Researcher: Which surface of the target does this nanobody cover?

Modeller: A patch of strands and adjoining loops on a pilus assembly protein N-terminal domain-containing protein from Rhodobacterales. All structures and binding effects here are inferred by computation, not observed.

Researcher: The target sequence is: MRYIAHIGLSLCLSLPVGADQVQDNLMIPIIESEGSLVQLEHAASTVFVADPNIASLQVVSNKTVFVLAHMVGKTTLYALDENDDIILQKEIVVHKSLQHLQQQLREQSGS

The starting nanobody, numbered sequentially rather than by antibody convention, is: QVQLQESGGGLVQAGGSLRLSCAASGTTLSTNTNGWYRQAPGKEREFVAAILGRKAIVYADSVKGRFTISRDNAKNTVYLQMNSLKPEDTAVYYCAVIIKDPVTLEYYEYWGQGTQVTVSS

Predicted starting complex, target first:
Amino acid sequence: MRYIAHIGLSLCLSLPVGADQVQDNLMIPIIESEGSLVQLEHAASTVFVADPNIASLQVVSNKTVFVLAHMVGKTTLYALDENDDIILQKEIVVHKSLQHLQQQLREQSGS
Amino acid sequence: QVQLQESGGGLVQAGGSLRLSCAASGTTLSTNTNGWYRQAPGKEREFVAAILGRKAIVYADSVKGRFTISRDNAKNTVYLQMNSLKPEDTAVYYCAVIIKDPVTLEYYEYWGQGTQVTVSS
Repeated sequence: MRYIAHIGLSLCLSLPVGADQVQDNLMIPIIESEGSLVQLEHAASTVFVADPNIASLQVVSNKTVFVLAHMVGKTTLYALDENDDIILQKEIVVHKSLQHLQQQLREQSGS
Repeated sequence: QVQLQESGGGLVQAGGSLRLSCAASGTTLSTNTNGWYRQAPGKEREFVAAILGRKAIVYADSVKGRFTISRDNAKNTVYLQMNSLKPEDTAVYYCAVIIKDPVTLEYYEYWGQGTQVTVSS
């Protein structure tokens, strides 16, 4: 079919469910100075980010948008179809990486 | 060359109203994204309201119910009606247009010079 995830789904009866679904449905977390590809379920004619200081867009296709994070903060990504109906509205959350912060703290405190 | 000119700012008492205008030249507003942003002293610029394409309208939570964005396509002008103004609404208000290049499909943003709104308590 579309994808055959031979994950052995029949092998695990008690896997936790829904964690990745919840994150994908509510927000897009991005590390500062990094990017994320956002897949759309429907073709978009227009994409918009409310605060361009926090994140910017590059359109890869009518169903794929690359979001580049600039500054720590929150903003909103909108996508519209050809009828100008909103087909996606998700929060973009830009944050610092935990590993990068931990390394900075070690470098500042250690010698 | 795209140019945006805001007008309609000024000093108003709390609870009052102002209507901002943004007249555009060098582009047509009717199918682009048109927005209002504001920047208070010492703060980062923040989103206020936008018309996305032909009809979708979005507002920041802090202004929903008090501000109304609209567009007159014949005059190539976007408006922000601001009612029930609060001292927290004091800022320089900027008009923006976001235009999709029809060939490259890239988005470009253009900004006005801003108009001051001051709400006295």

What comes of K to R at position 55 with A to T at position 56, in the binder's CDR2?

Modeller: Computed binding is about level, so the start remains the running best. The start has no reliable placement on the target. Here R55 and T56 hydrogen-bond to target D84 and T56 rests against target L80, yet these contacts bring no clear advantage.

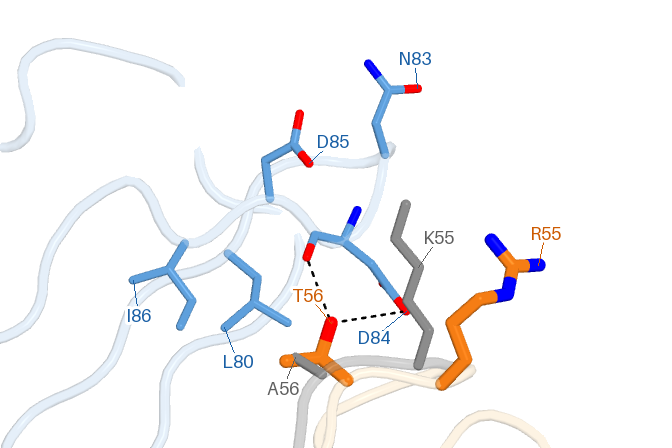
K to R at position 55 and A to T at position 56, old side chains gray and new orange, with target L80 and D84 in blue. Here and below, any dashes link polar atoms that lie close in one sampled model; the discussion ignores those that don't recur across predictions.

Researcher: And L to K at position 52 in CDR2, with E to V at position 109 in CDR3?

Modeller: The variant underperforms in silico. Neither it nor the start docks convincingly, so contacts cannot explain why.

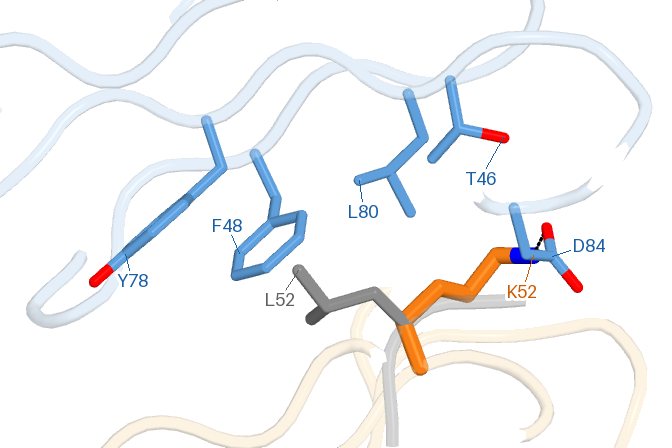
L to K at position 52, near target F48, Y78 and L80.

Researcher: What about T to N at position 33 in CDR1, with V to I at position 58 in CDR2?

Modeller: A predicted gain, making this the running best. A defined pose emerges, with N33 against target F48 and I58 against target Y78. The larger isoleucine may cover that ring better, but neither swap can take sole credit.

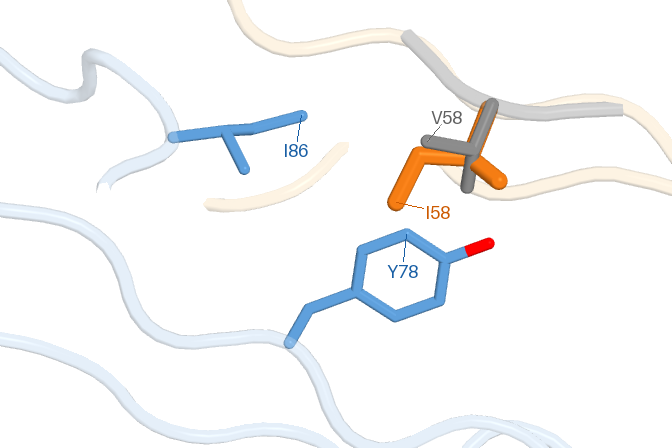
V to I at position 58, with target Y78 and I86.

Researcher: From there, A to G at position 56?

Modeller: Computed binding goes down. A56 leans on target L80, whereas glycine only grazes it, probably for want of the methyl group. N33 gains a hydrogen bond to target T46, but I98 leaves target F48.

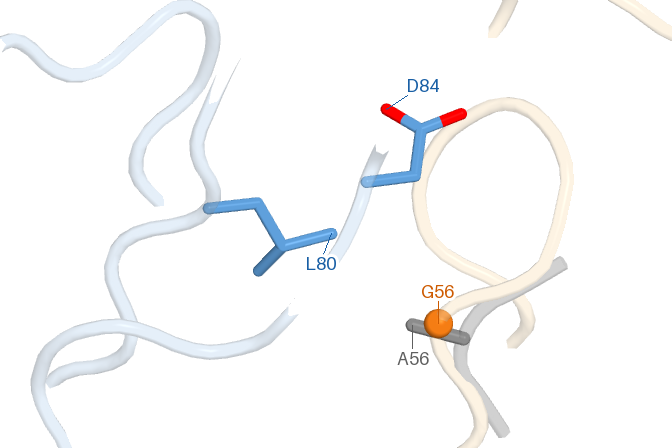
A to G at position 56, beside target L80 and D84.

Researcher: T to G at position 104, in CDR3?

Modeller: It is predicted to impair binding. Neither residue touches the target consistently, but Y107 loses its hydrogen bond to the backbone of target V47. Glycine may loosen the loop.

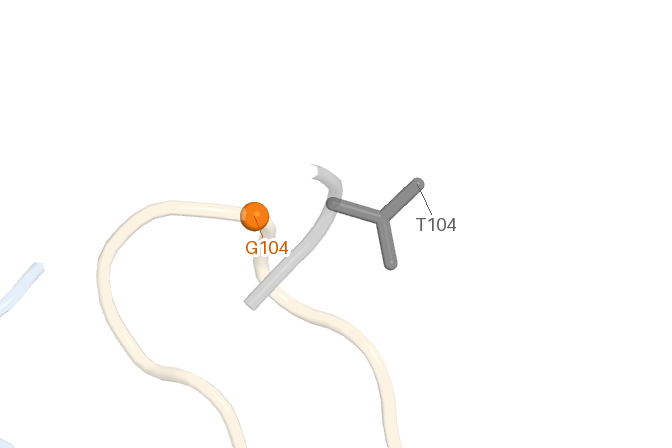
T to G at position 104, with the old binder overlaid on the new pose.

Researcher: How does N to D at position 33 fare?

Modeller: A large predicted loss. N33 sits against target F48, while the variant has no dependable pose. Burying a negative charge beside that ring is probably costly.

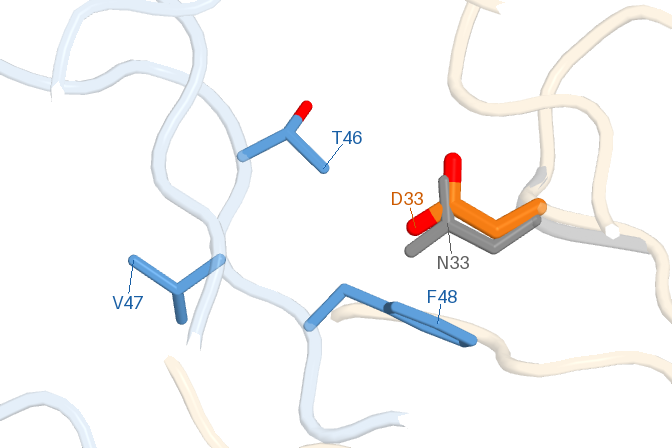
N to D at position 33, overlaid on the earlier pose near target T46, V47 and F48.

Researcher: G to L at position 53 in CDR2, plus K to R at position 100 in CDR3?

Modeller: The modelled interaction gets much weaker. Beforehand, G53 skims target D84 and K100 hydrogen-bonds to the backbone of target S45; afterwards, placement is uncertain. Either bulkier residue could be responsible.

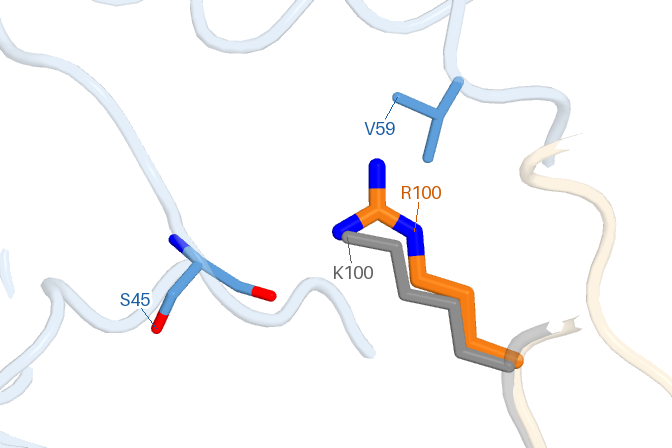
K to R at position 100, overlaid on the earlier pose with target S45 and V59.

Researcher: What does I to F at position 98, in CDR3, do?

Modeller: Computed binding goes up sharply, and the swap is kept. Isoleucine contacts target F48, while phenylalanine also reaches target P52, and N33 gains a hydrogen bond to the backbone of target V47. The broad ring plausibly fills this nonpolar patch better.

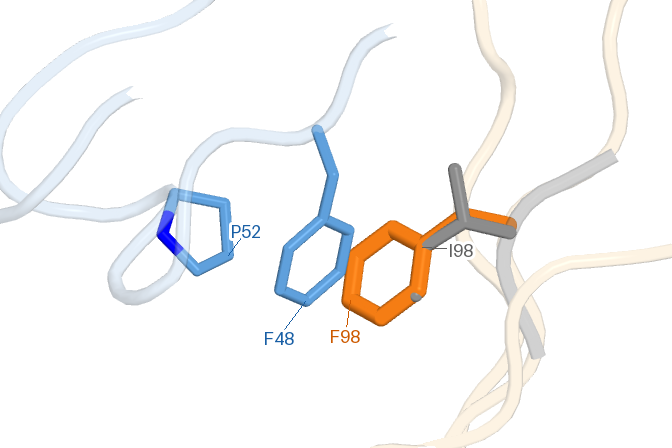
I to F at position 98, with target F48 and P52.

Researcher: Also in CDR3, E to D at position 106 with Y to R at position 107?

Modeller: That pair underperforms badly in silico. Y107 hydrogen-bonds to the backbone of target V47 and lies across target V47, L57 and V59; arginine merely brushes L57. D106 loses glutamate's faint contact with target Q58. Binder N33 also loses its V47 bond, and framework F47 leaves target F48.

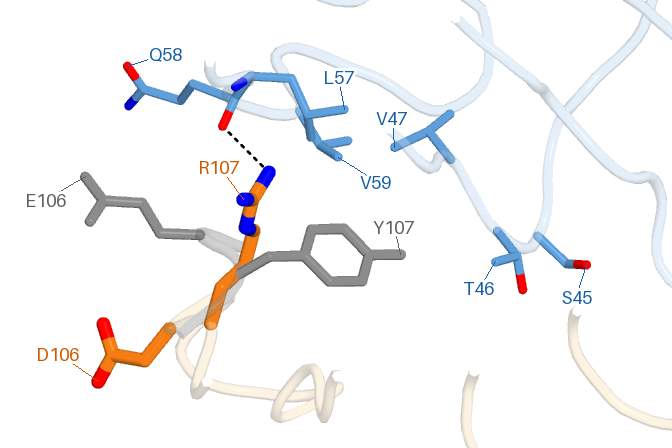
E to D at position 106 and Y to R at position 107, near target V47, L57, Q58 and V59.

Researcher: And E to N at position 106?

Modeller: This is predicted to improve binding and joins the running best. A glancing contact with target Q58 gives way to a hydrogen bond with the backbone of target V59. The short, neutral amide, able to donate and accept hydrogen bonds, seems suited to that strand.

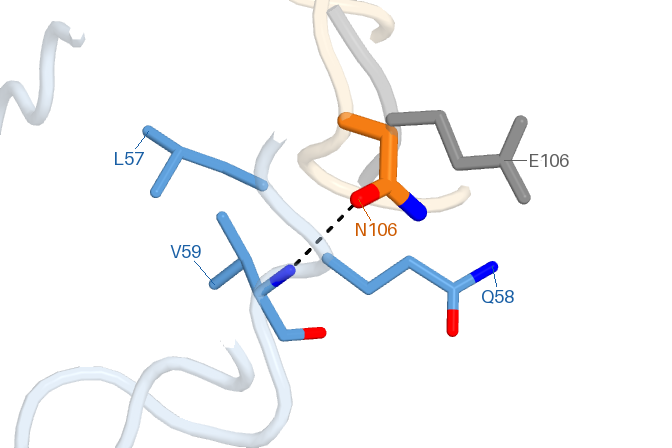
E to N at position 106, alongside target L57, Q58 and V59.

Researcher: L to F at position 52, with L to I at position 105 in CDR3?

Modeller: Computed binding falls steeply. F52 keeps leucine's contacts with target F48, Y78 and L80 and adds T46. I105 keeps target V59, adding a backbone hydrogen bond there and contact with target Q58. However, framework E44 leaves target M71, and K55 trades its hold on target N83 and D84 for a backbone bond to D84. The contacts don't readily explain so large a drop.

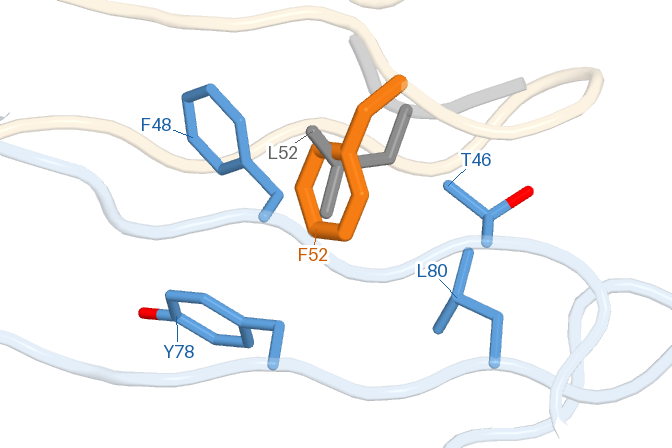
L to F at position 52, among target T46, F48, Y78 and L80.

Researcher: E to P at position 109?

Modeller: The modelled interaction gets weaker. A light touch on target P52 disappears, as do K100's bond to target S45 and E44's contact with target M71. Proline may distort CDR3.

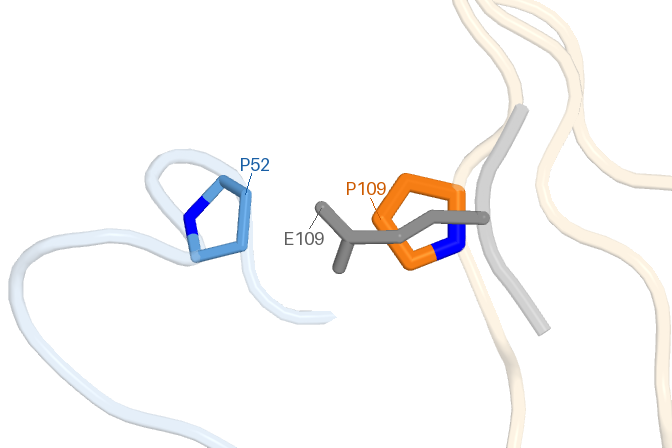
E to P at position 109, near target P52.

Researcher: What about N to L at position 33 with L to Q at position 52?

Modeller: A heavy predicted loss. Both original residues contact target F48, with L52 also covering target Y78 and L80; the variant finds no settled pose. Polar glutamine may suit that greasy patch poorly, though the swaps cannot be separated.

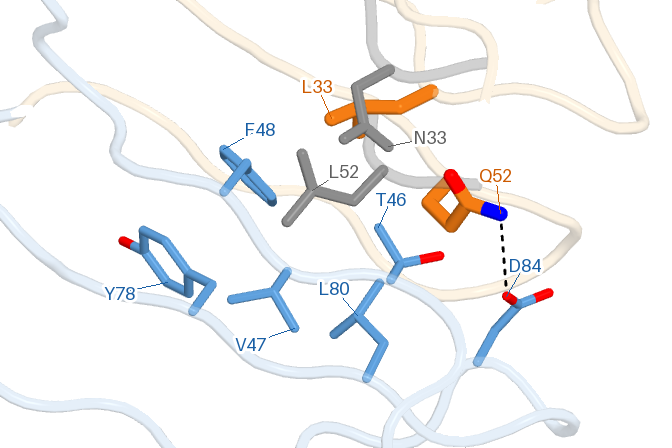
N to L at position 33 and L to Q at position 52, with target F48, Y78 and L80.

Researcher: A to V at position 56, with L to G at position 105?

Modeller: The variant outperforms in silico, and both swaps carry forward. V56 extends alanine's contact with target L80 to I86, while G105 largely relinquishes target V59. Binder F47 gains a backbone hydrogen bond to target D51, and L52 leaves target L80. Valine's extra nonpolar surface may help, but its effect is not isolated.

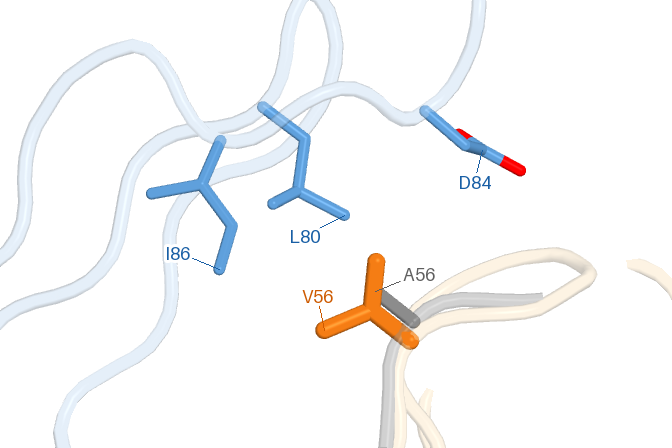
A to V at position 56, with target L80, D84 and I86.

Researcher: N to R at position 33, together with E to L at position 109?

Modeller: They are predicted to impair binding severely. Position 33 shifts from target F48 to a hydrogen bond with target T46, and L109 scarcely reaches target P52, where E109 now rests. Hydrogen bonds from F47, K100 and Y107 vanish, suggesting a wider disturbance.

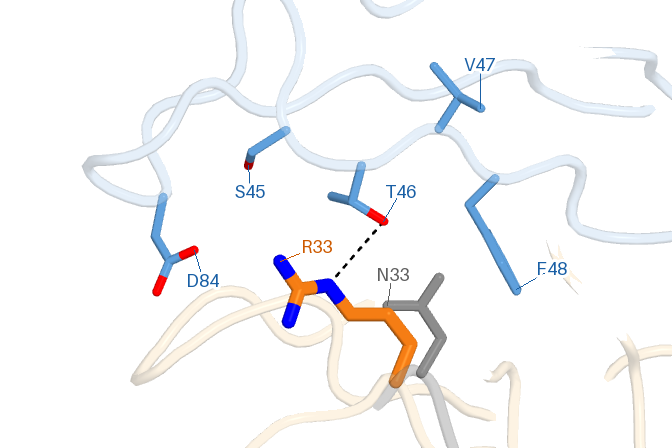
N to R at position 33, near target T46 and F48.

Researcher: Y to R at position 107, by itself?

Modeller: The modelled interaction becomes far weaker. Tyrosine's packing and hydrogen bond at target V47 give way to marginal contacts, and F47, K100 and N106 lose hydrogen bonds too. A flexible, charged chain apparently cannot replace the ring on this nonpolar surface.

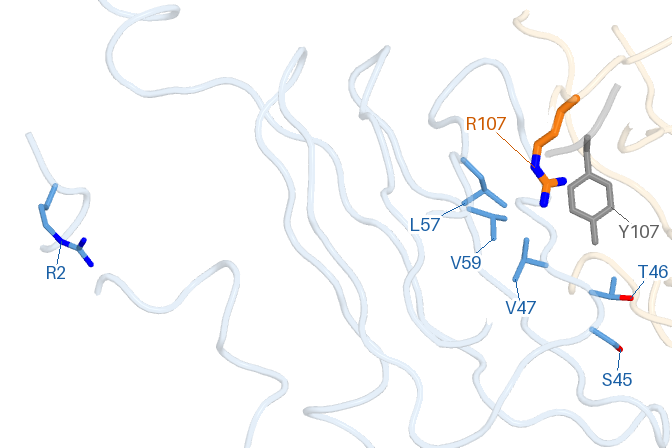
Y to R at position 107, with target V47, L57 and V59.

Researcher: R to N at position 54 in CDR2, plus F to L at position 98?

Modeller: Computed binding goes down substantially. N54 keeps the backbone bond to target D84 but loses arginine's packing there. L98 still meets target F48, though N33 no longer does, and F47 loses its bond to target D51. New contacts elsewhere don't compensate, and either smaller side chain may be responsible.

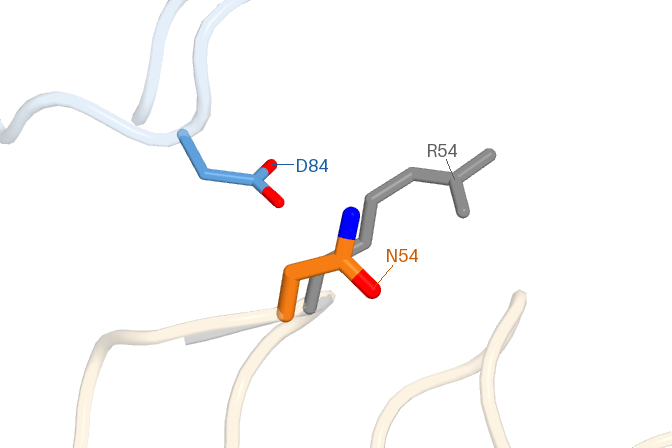
R to N at position 54, beside target D84.

Researcher: And F to R at position 98 with E to P at position 109?

Modeller: A predicted loss. R98 stays against target F48 and adds a hydrogen bond to the backbone of target V49, but P109 abandons target P52, and framework contacts with target M71 and D51 go. Proline alone also underperforms, so arginine's share is unclear.

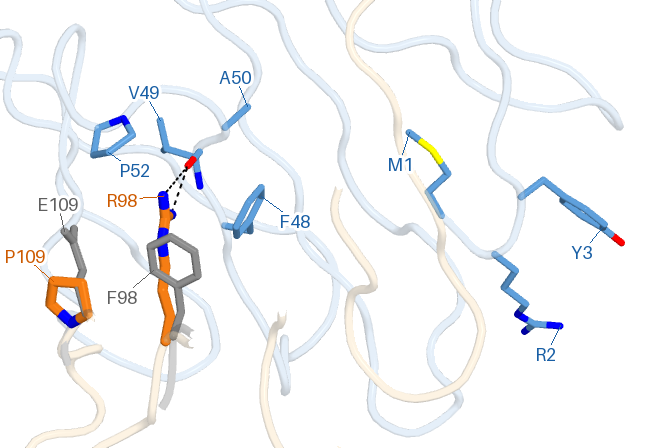
F to R at position 98 and E to P at position 109, with target F48, V49 and P52.

Researcher: Which design is best overall?

Modeller: The one carrying N33, V56, I58, F98, G105 and N106, with a confidently modelled interface and a large predicted gain over the start: QVQLQESGGGLVQAGGSLRLSCAASGTTLSTNNNGWYRQAPGKEREFVAAILGRKVIIYADSVKGRFTISRDNAKNTVYLQMNSLKPEDTAVYYCAVFIKDPVTGNYYEYWGQGTQVTVSS

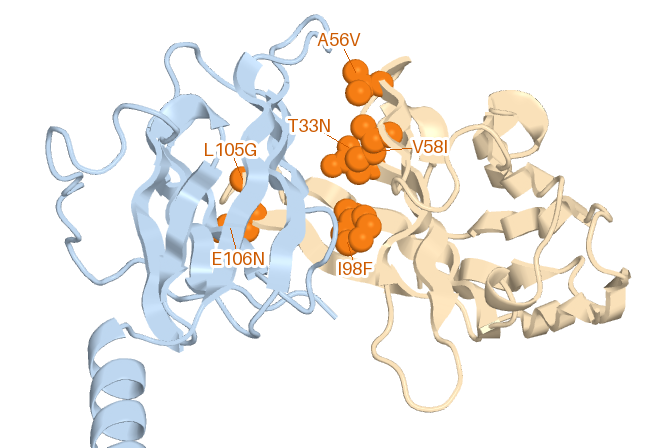
The final complex, target pale blue and binder pale orange, with side chains that differ from the start as orange spheres.

Researcher: What does this target want from a binder?

Modeller: The predictions favor surrounding target F48 with an aromatic F98, a neutral N33 and nonpolar F47, L52 and I58. The latter two also cover target Y78, while a compact hydrophobic residue at binder position 56 meets target L80 and I86. Along the target's strands, they favor backbone hydrogen bonds from lysine at binder position 100, asparagine at 106 and tyrosine at 107. Basic R54 and K55 face the target's acidic D84 and D85.

They disfavor aspartate at binder position 33, arginine at 107, glycine at 56 or 104, and proline at 109. Replacing L52 also looks risky, although that evidence comes only from paired swaps.